The surface this nanobody covers is a largely hydrophobic stretch of helices and an adjoining loop on an antibiotic biosynthesis monooxygenase family protein from Streptosporangiales.

Target sequence: MIAVTRFTVPAEEAESFTGQARSVLTALETMPGHDGGRLARAMDDQDLWLMITEWEGAGFYRRALSNFEVRMAILPLMTYMINEPGAYEPV

Starting nanobody: QVQLVESGGGLVQAGGSLRLSCAASGSIDDGDFYGWYRQAPGKQRELVAAIDSDDDAFYADSVKGRFTLSRDNAKNTVYLQMNSLKPEDTAVYYCNVFDDKPYWGQGTQVTVSS

Numbering runs sequentially along each chain, without an antibody scheme. All structures and changes in binding here are computed, not measured. Each mutant is built on the reference, the best design so far, which stays in place unless a mutant beats it.

Problem: The binder's Phe58, in CDR2, rests on target Met72, and Phe98, in CDR3, on Leu65, Met78 and Met81. What follows from Phe58 to Trp with Phe98 to Ile?

Solution: Predicted affinity is far lower, and no reliable pose emerges. Either mutation could disturb the hydrophobic fit.

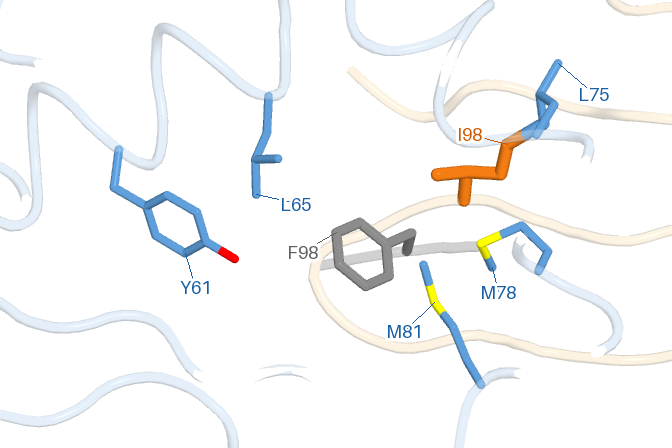
Phe98 to Ile, with the old side chain gray, the new one orange, and target residues including Leu65, Met78 and Met81 blue. In every panel, a dashed line is a polar contact in that particular model; the text goes by what most predictions agree on, which may be fewer bonds.

Problem: Asp32, in CDR1, has no stable contact with the target. What does Asp32 to Leu do?

Solution: Predicted affinity hardly moves. Leucine finds no steady partner either.

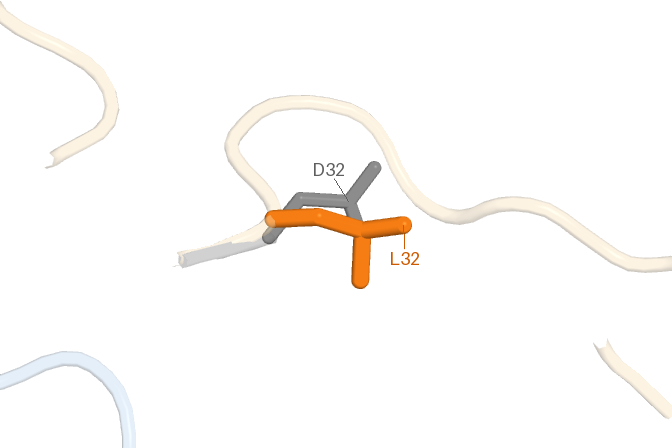
Asp32 to Leu, with no target residue near enough to draw.

Problem: Gly31, in CDR1, grazes target Ser66. How does Gly31 to Ala fare?

Solution: The modelled interface is about as good. Alanine only brushes target Ser66 and Arg71, probably burying little surface.

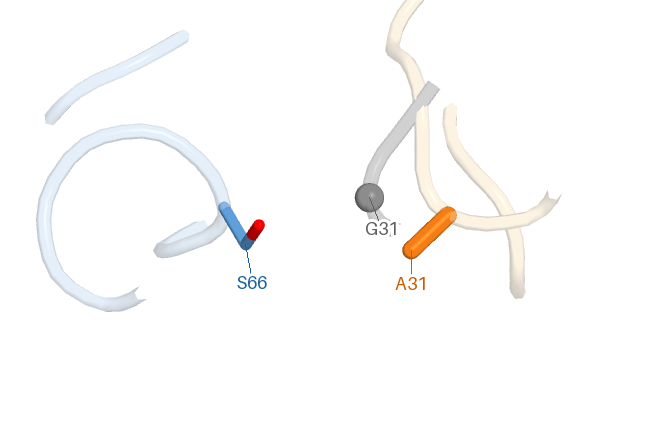
Gly31 to Ala beside target Ser66.

Problem: The binder's Phe58 lays its ring against target Met72. What about Phe58 to Ile?

Solution: Predicted affinity holds steady. Isoleucine meets target Met72 and Leu75, suggesting that aliphatic packing can replace the ring.

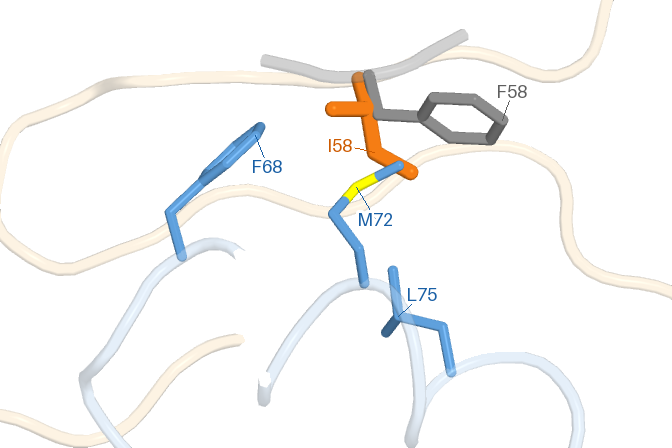
Phe58 to Ile with target Phe68, Met72 and Leu75.

Problem: Ala50, in CDR2, touches target Leu75, while Asp100, in CDR3, skims the target loop from Glu84 to Ala87. What comes of Ala50 to Leu with Asp100 to Ser?

Solution: Predicted affinity decreases, and the binder's placement becomes uncertain. Leucine might crowd a tight spot, but the two effects cannot be separated.

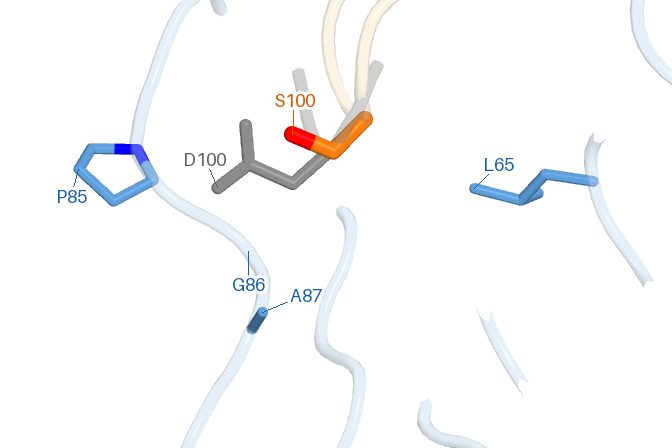
Asp100 to Ser near target Pro85, Gly86 and Ala87.

Problem: Pro102, in CDR3, sits against target Met81 and Asn83. What does Pro102 to Met bring?

Solution: The modelled interface deteriorates, leaving no trustworthy pose. Proline's rigid ring may help hold CDR3 in shape.

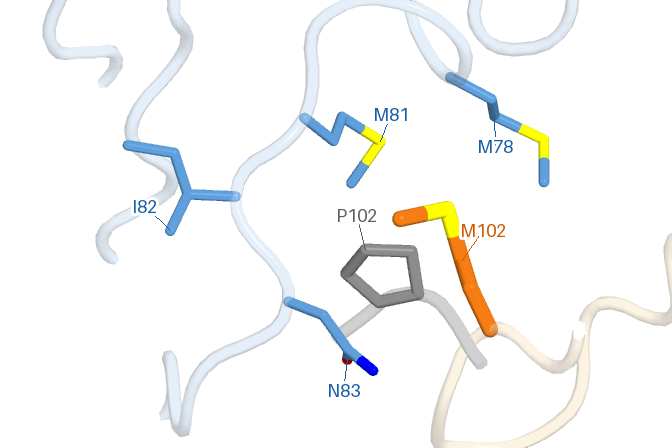
Pro102 to Met near target Met78, Met81 and Asn83.

Problem: Asp56, in CDR2, lies just within reach of target Phe68. Does Asp56 to Glu matter?

Solution: Predicted affinity is essentially unchanged. The longer acid has no persistent contact, and there seems little to lose.

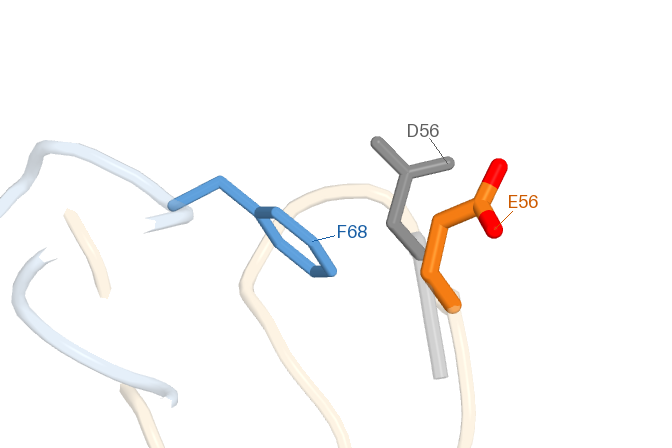
Asp56 to Glu near target Phe68.

Problem: The binder's Gly31 has only its faint contact with target Ser66. What happens with Gly31 to Ser?

Solution: Predicted affinity stays level. Serine merely grazes target Arg71, as befits a peripheral position.

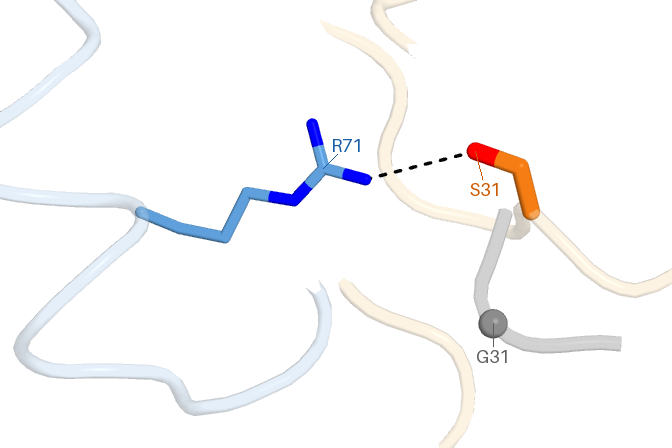
Gly31 to Ser near target Arg71, with the old binder overlaid on the new pose.

Problem: Phe58 to Tyr adds a hydroxyl to the binder ring touching target Met72. What is the effect?

Solution: The modelled interface is much the same. Tyrosine keeps that contact, and its hydroxyl apparently adds little.

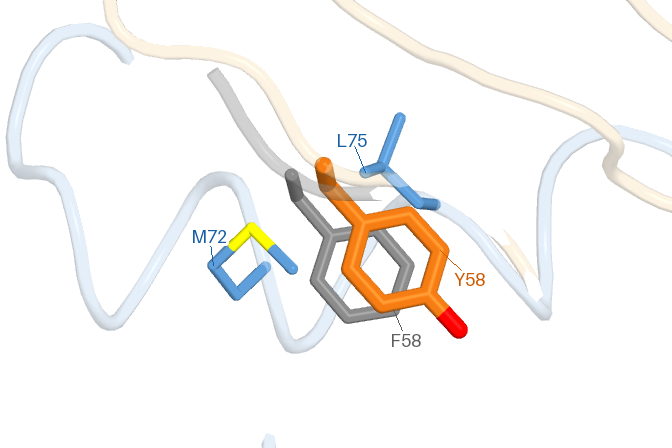
Phe58 to Tyr with target Met72 and Leu75.

Problem: Pro102 to Arg puts a charge where the binder meets target Met81 and Asn83. How does this mutant fare?

Solution: Predicted affinity decreases sharply, with no dependable pose. A long, charged side chain may suit this partly hydrophobic spot poorly, compounding the loss of proline.

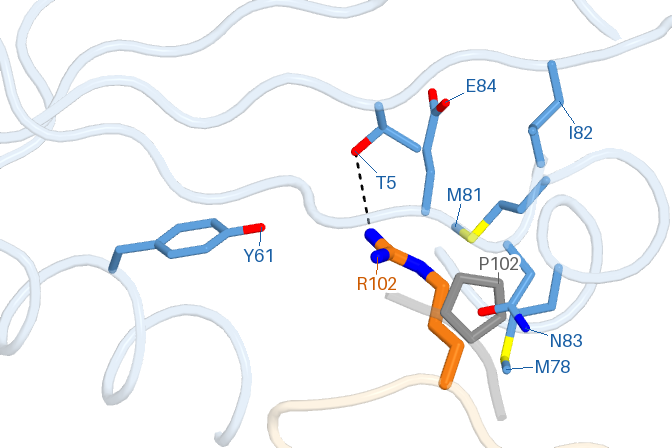
Pro102 to Arg amid target residues including Met78, Met81, Asn83 and Glu84.

Problem: The binder's Asp32 lacks a steady partner, and its Asp100 skims target Glu84 through Ala87. What about Asp32 to Leu with Asp100 to Glu?

Solution: Predicted affinity is higher, and this mutant becomes the reference. Glu100 lies against target Tyr61 and Ala87 and forms a salt bridge with Arg62. Target Asn83 gains a hydrogen bond from binder Lys101 but loses contact with Pro102. Leu32 still has no stable contact and is neutral alone, so glutamate's extra reach is the likely cause.

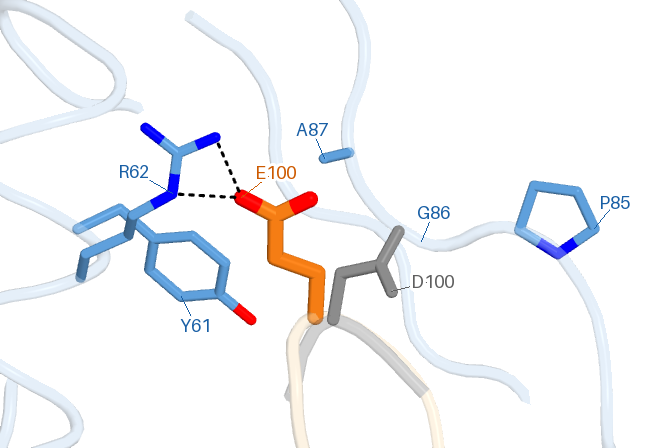
Asp100 to Glu with target Tyr61, Arg62 and Ala87.

Problem: The binder's Phe58 still covers target Met72. What does Phe58 to Ser do?

Solution: Predicted affinity is lower. Serine scarcely reaches Met72, and binder Glu100 loses target Tyr61. Since isoleucine and tyrosine are tolerated, the position seems to need hydrophobic bulk.

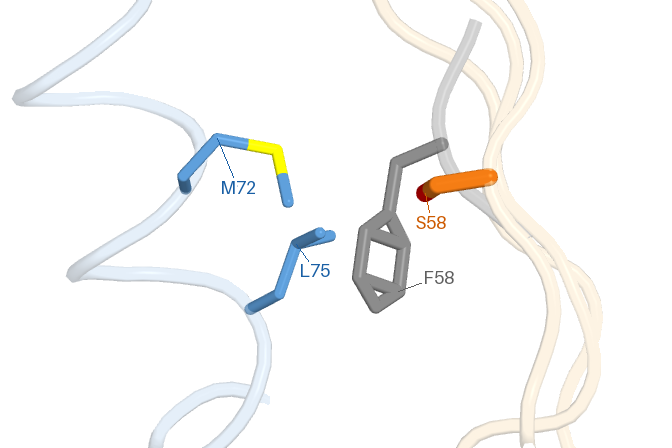
Phe58 to Ser with target Met72 and Leu75.

Problem: Asn96, in CDR3, lightly touches target Met78. What follows from Asn96 to Glu?

Solution: The modelled interface deteriorates severely, and the binder cannot be placed with confidence. Burying a charge near hydrophobic side chains is a plausible cost.

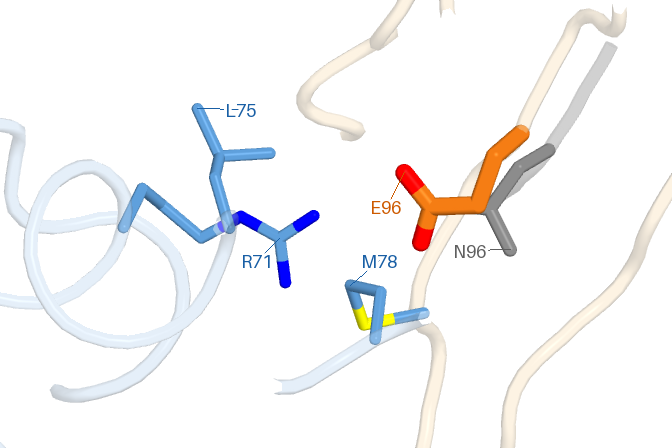
Asn96 to Glu near target Arg71, Leu75 and Met78.

Problem: In CDR3, Val97 brushes target Met78 and Pro102 rests on Met81. What comes of Val97 to Gln with Pro102 to Asn?

Solution: Predicted affinity decreases. Gln97 has no steady contact, while Asn102 touches target Met78 and Met81 and hydrogen-bonds with Met78 and Asn83. However, binder Glu100 loses its packing and Lys101 its hydrogen bond, which may outweigh those gains. Neither mutation can be blamed alone.

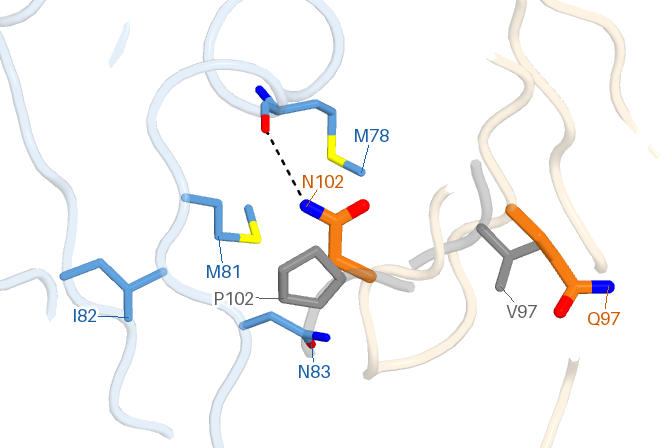
Pro102 to Asn and Val97 to Gln near target Met78, Met81 and Asn83.

Problem: The binder's Glu100 touches target Tyr61 and Ala87 and pairs with Arg62. What does Glu100 to Tyr do?

Solution: Predicted affinity increases, making this the reference. Tyrosine lies against all three residues and hydrogen-bonds to Arg62. Its broad ring and polar bond appear to more than repay the lost salt bridge.

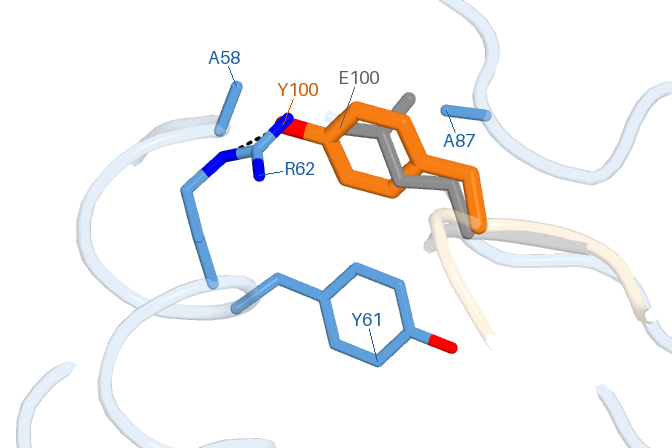
Glu100 to Tyr with target Ala58, Tyr61, Arg62 and Ala87.

Problem: Lys101, in CDR3, hydrogen-bonds to target Asn83 and leans on Glu84. How does Lys101 to Arg fare?

Solution: The modelled interface improves, and the mutation joins the reference. Arginine bonds to both backbone and side chain of target Asn83 and lies along Asn83, Glu84 and Pro85. Binder Tyr100 and Pro102 gain packing, though Asp29 loses a salt bridge to target Arg62. The guanidinium group, rich in hydrogen-bond donors, probably anchors CDR3 better.

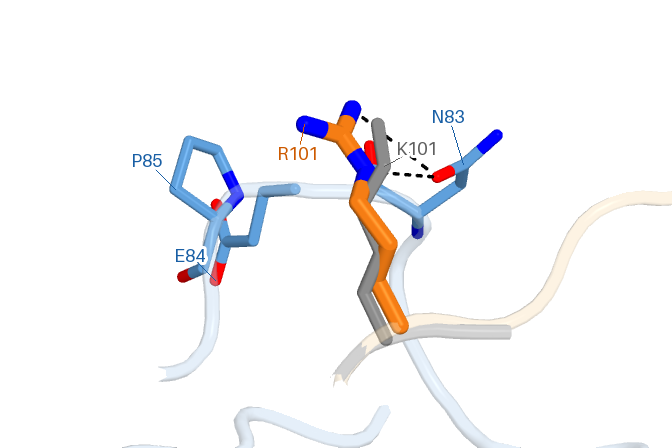
Lys101 to Arg with target Asn83, Glu84 and Pro85.

Problem: The binder's Phe98 contacts target Leu65, Met78 and Met81, and its Tyr100 contacts Tyr61, Arg62, Leu65 and Ala87. What about Phe98 to Leu with Tyr100 to Glu?

Solution: Predicted affinity is much lower. Leu98 trades target Leu65 for Arg71 and Ile74, Glu100 keeps only Ala87, and other binder residues lose Met78. Undoing the favorable tyrosine probably contributes, although both rings go at once.

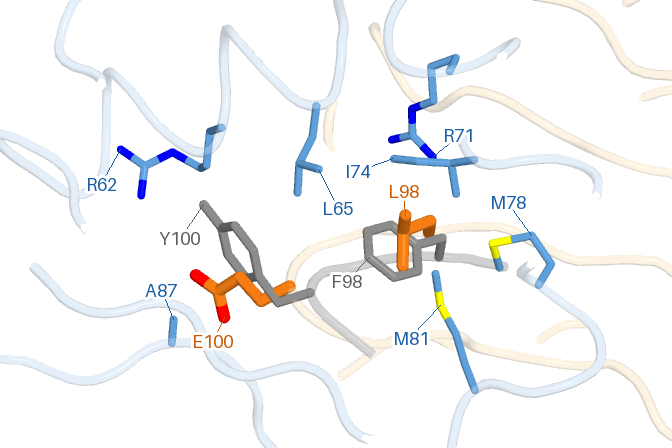
Tyr100 to Glu and Phe98 to Leu near target Arg62, Leu65, Met78 and Ala87.

Problem: The binder's Phe98 lies on target Leu65, Met78 and Met81, and its Pro102 on Met78 and Met81 through Asn83. What follows from Phe98 to Leu with Pro102 to Ile?

Solution: The modelled interface deteriorates. Leu98 touches only target Ile74 and Met78, while Ile102 loses Ile82 and a backbone hydrogen bond to Asn83. Either mutation may unseat CDR3.

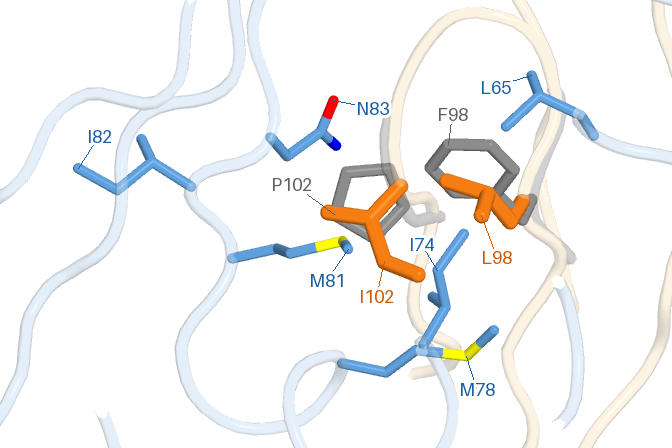
Pro102 to Ile and Phe98 to Leu near target Ile74, Met78, Met81 and Asn83.

The best design carries Asp32 to Leu, Asp100 to Tyr and Lys101 to Arg. Its interface is confidently modelled, and its predicted affinity is far higher than at the start.

Final sequence: QVQLVESGGGLVQAGGSLRLSCAASGSIDDGLFYGWYRQAPGKQRELVAAIDSDDDAFYADSVKGRFTLSRDNAKNTVYLQMNSLKPEDTAVYYCNVFDYRPYWGQGTQVTVSS

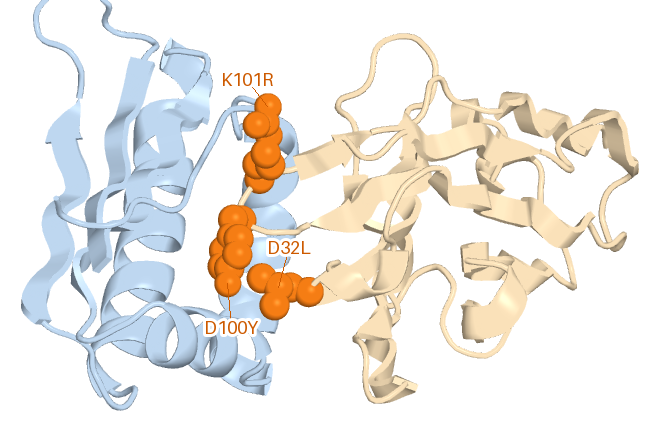
The final complex, with the target pale blue, the binder pale orange and the mutated side chains as orange spheres.

The predictions favor a binder that covers target Leu75, Met78 and Thr79 with hydrophobic side chains, here Phe33, Tyr37, Leu47 and Trp104, and meets target Met72 with a sizeable one at position 58. In CDR3 they favor tyrosine at 100, against target Tyr61 and Arg62, and arginine at 101, bonded to target Asn83. They also favor keeping Pro102 and probably Phe98, though the latter is only changed alongside other residues.

Binder positions 31, 32 and 56 appear tolerant of the mutations tried. The changes to avoid, on these predictions, are an acid at 96, a small polar residue at 58, and a long, flexible replacement for Pro102.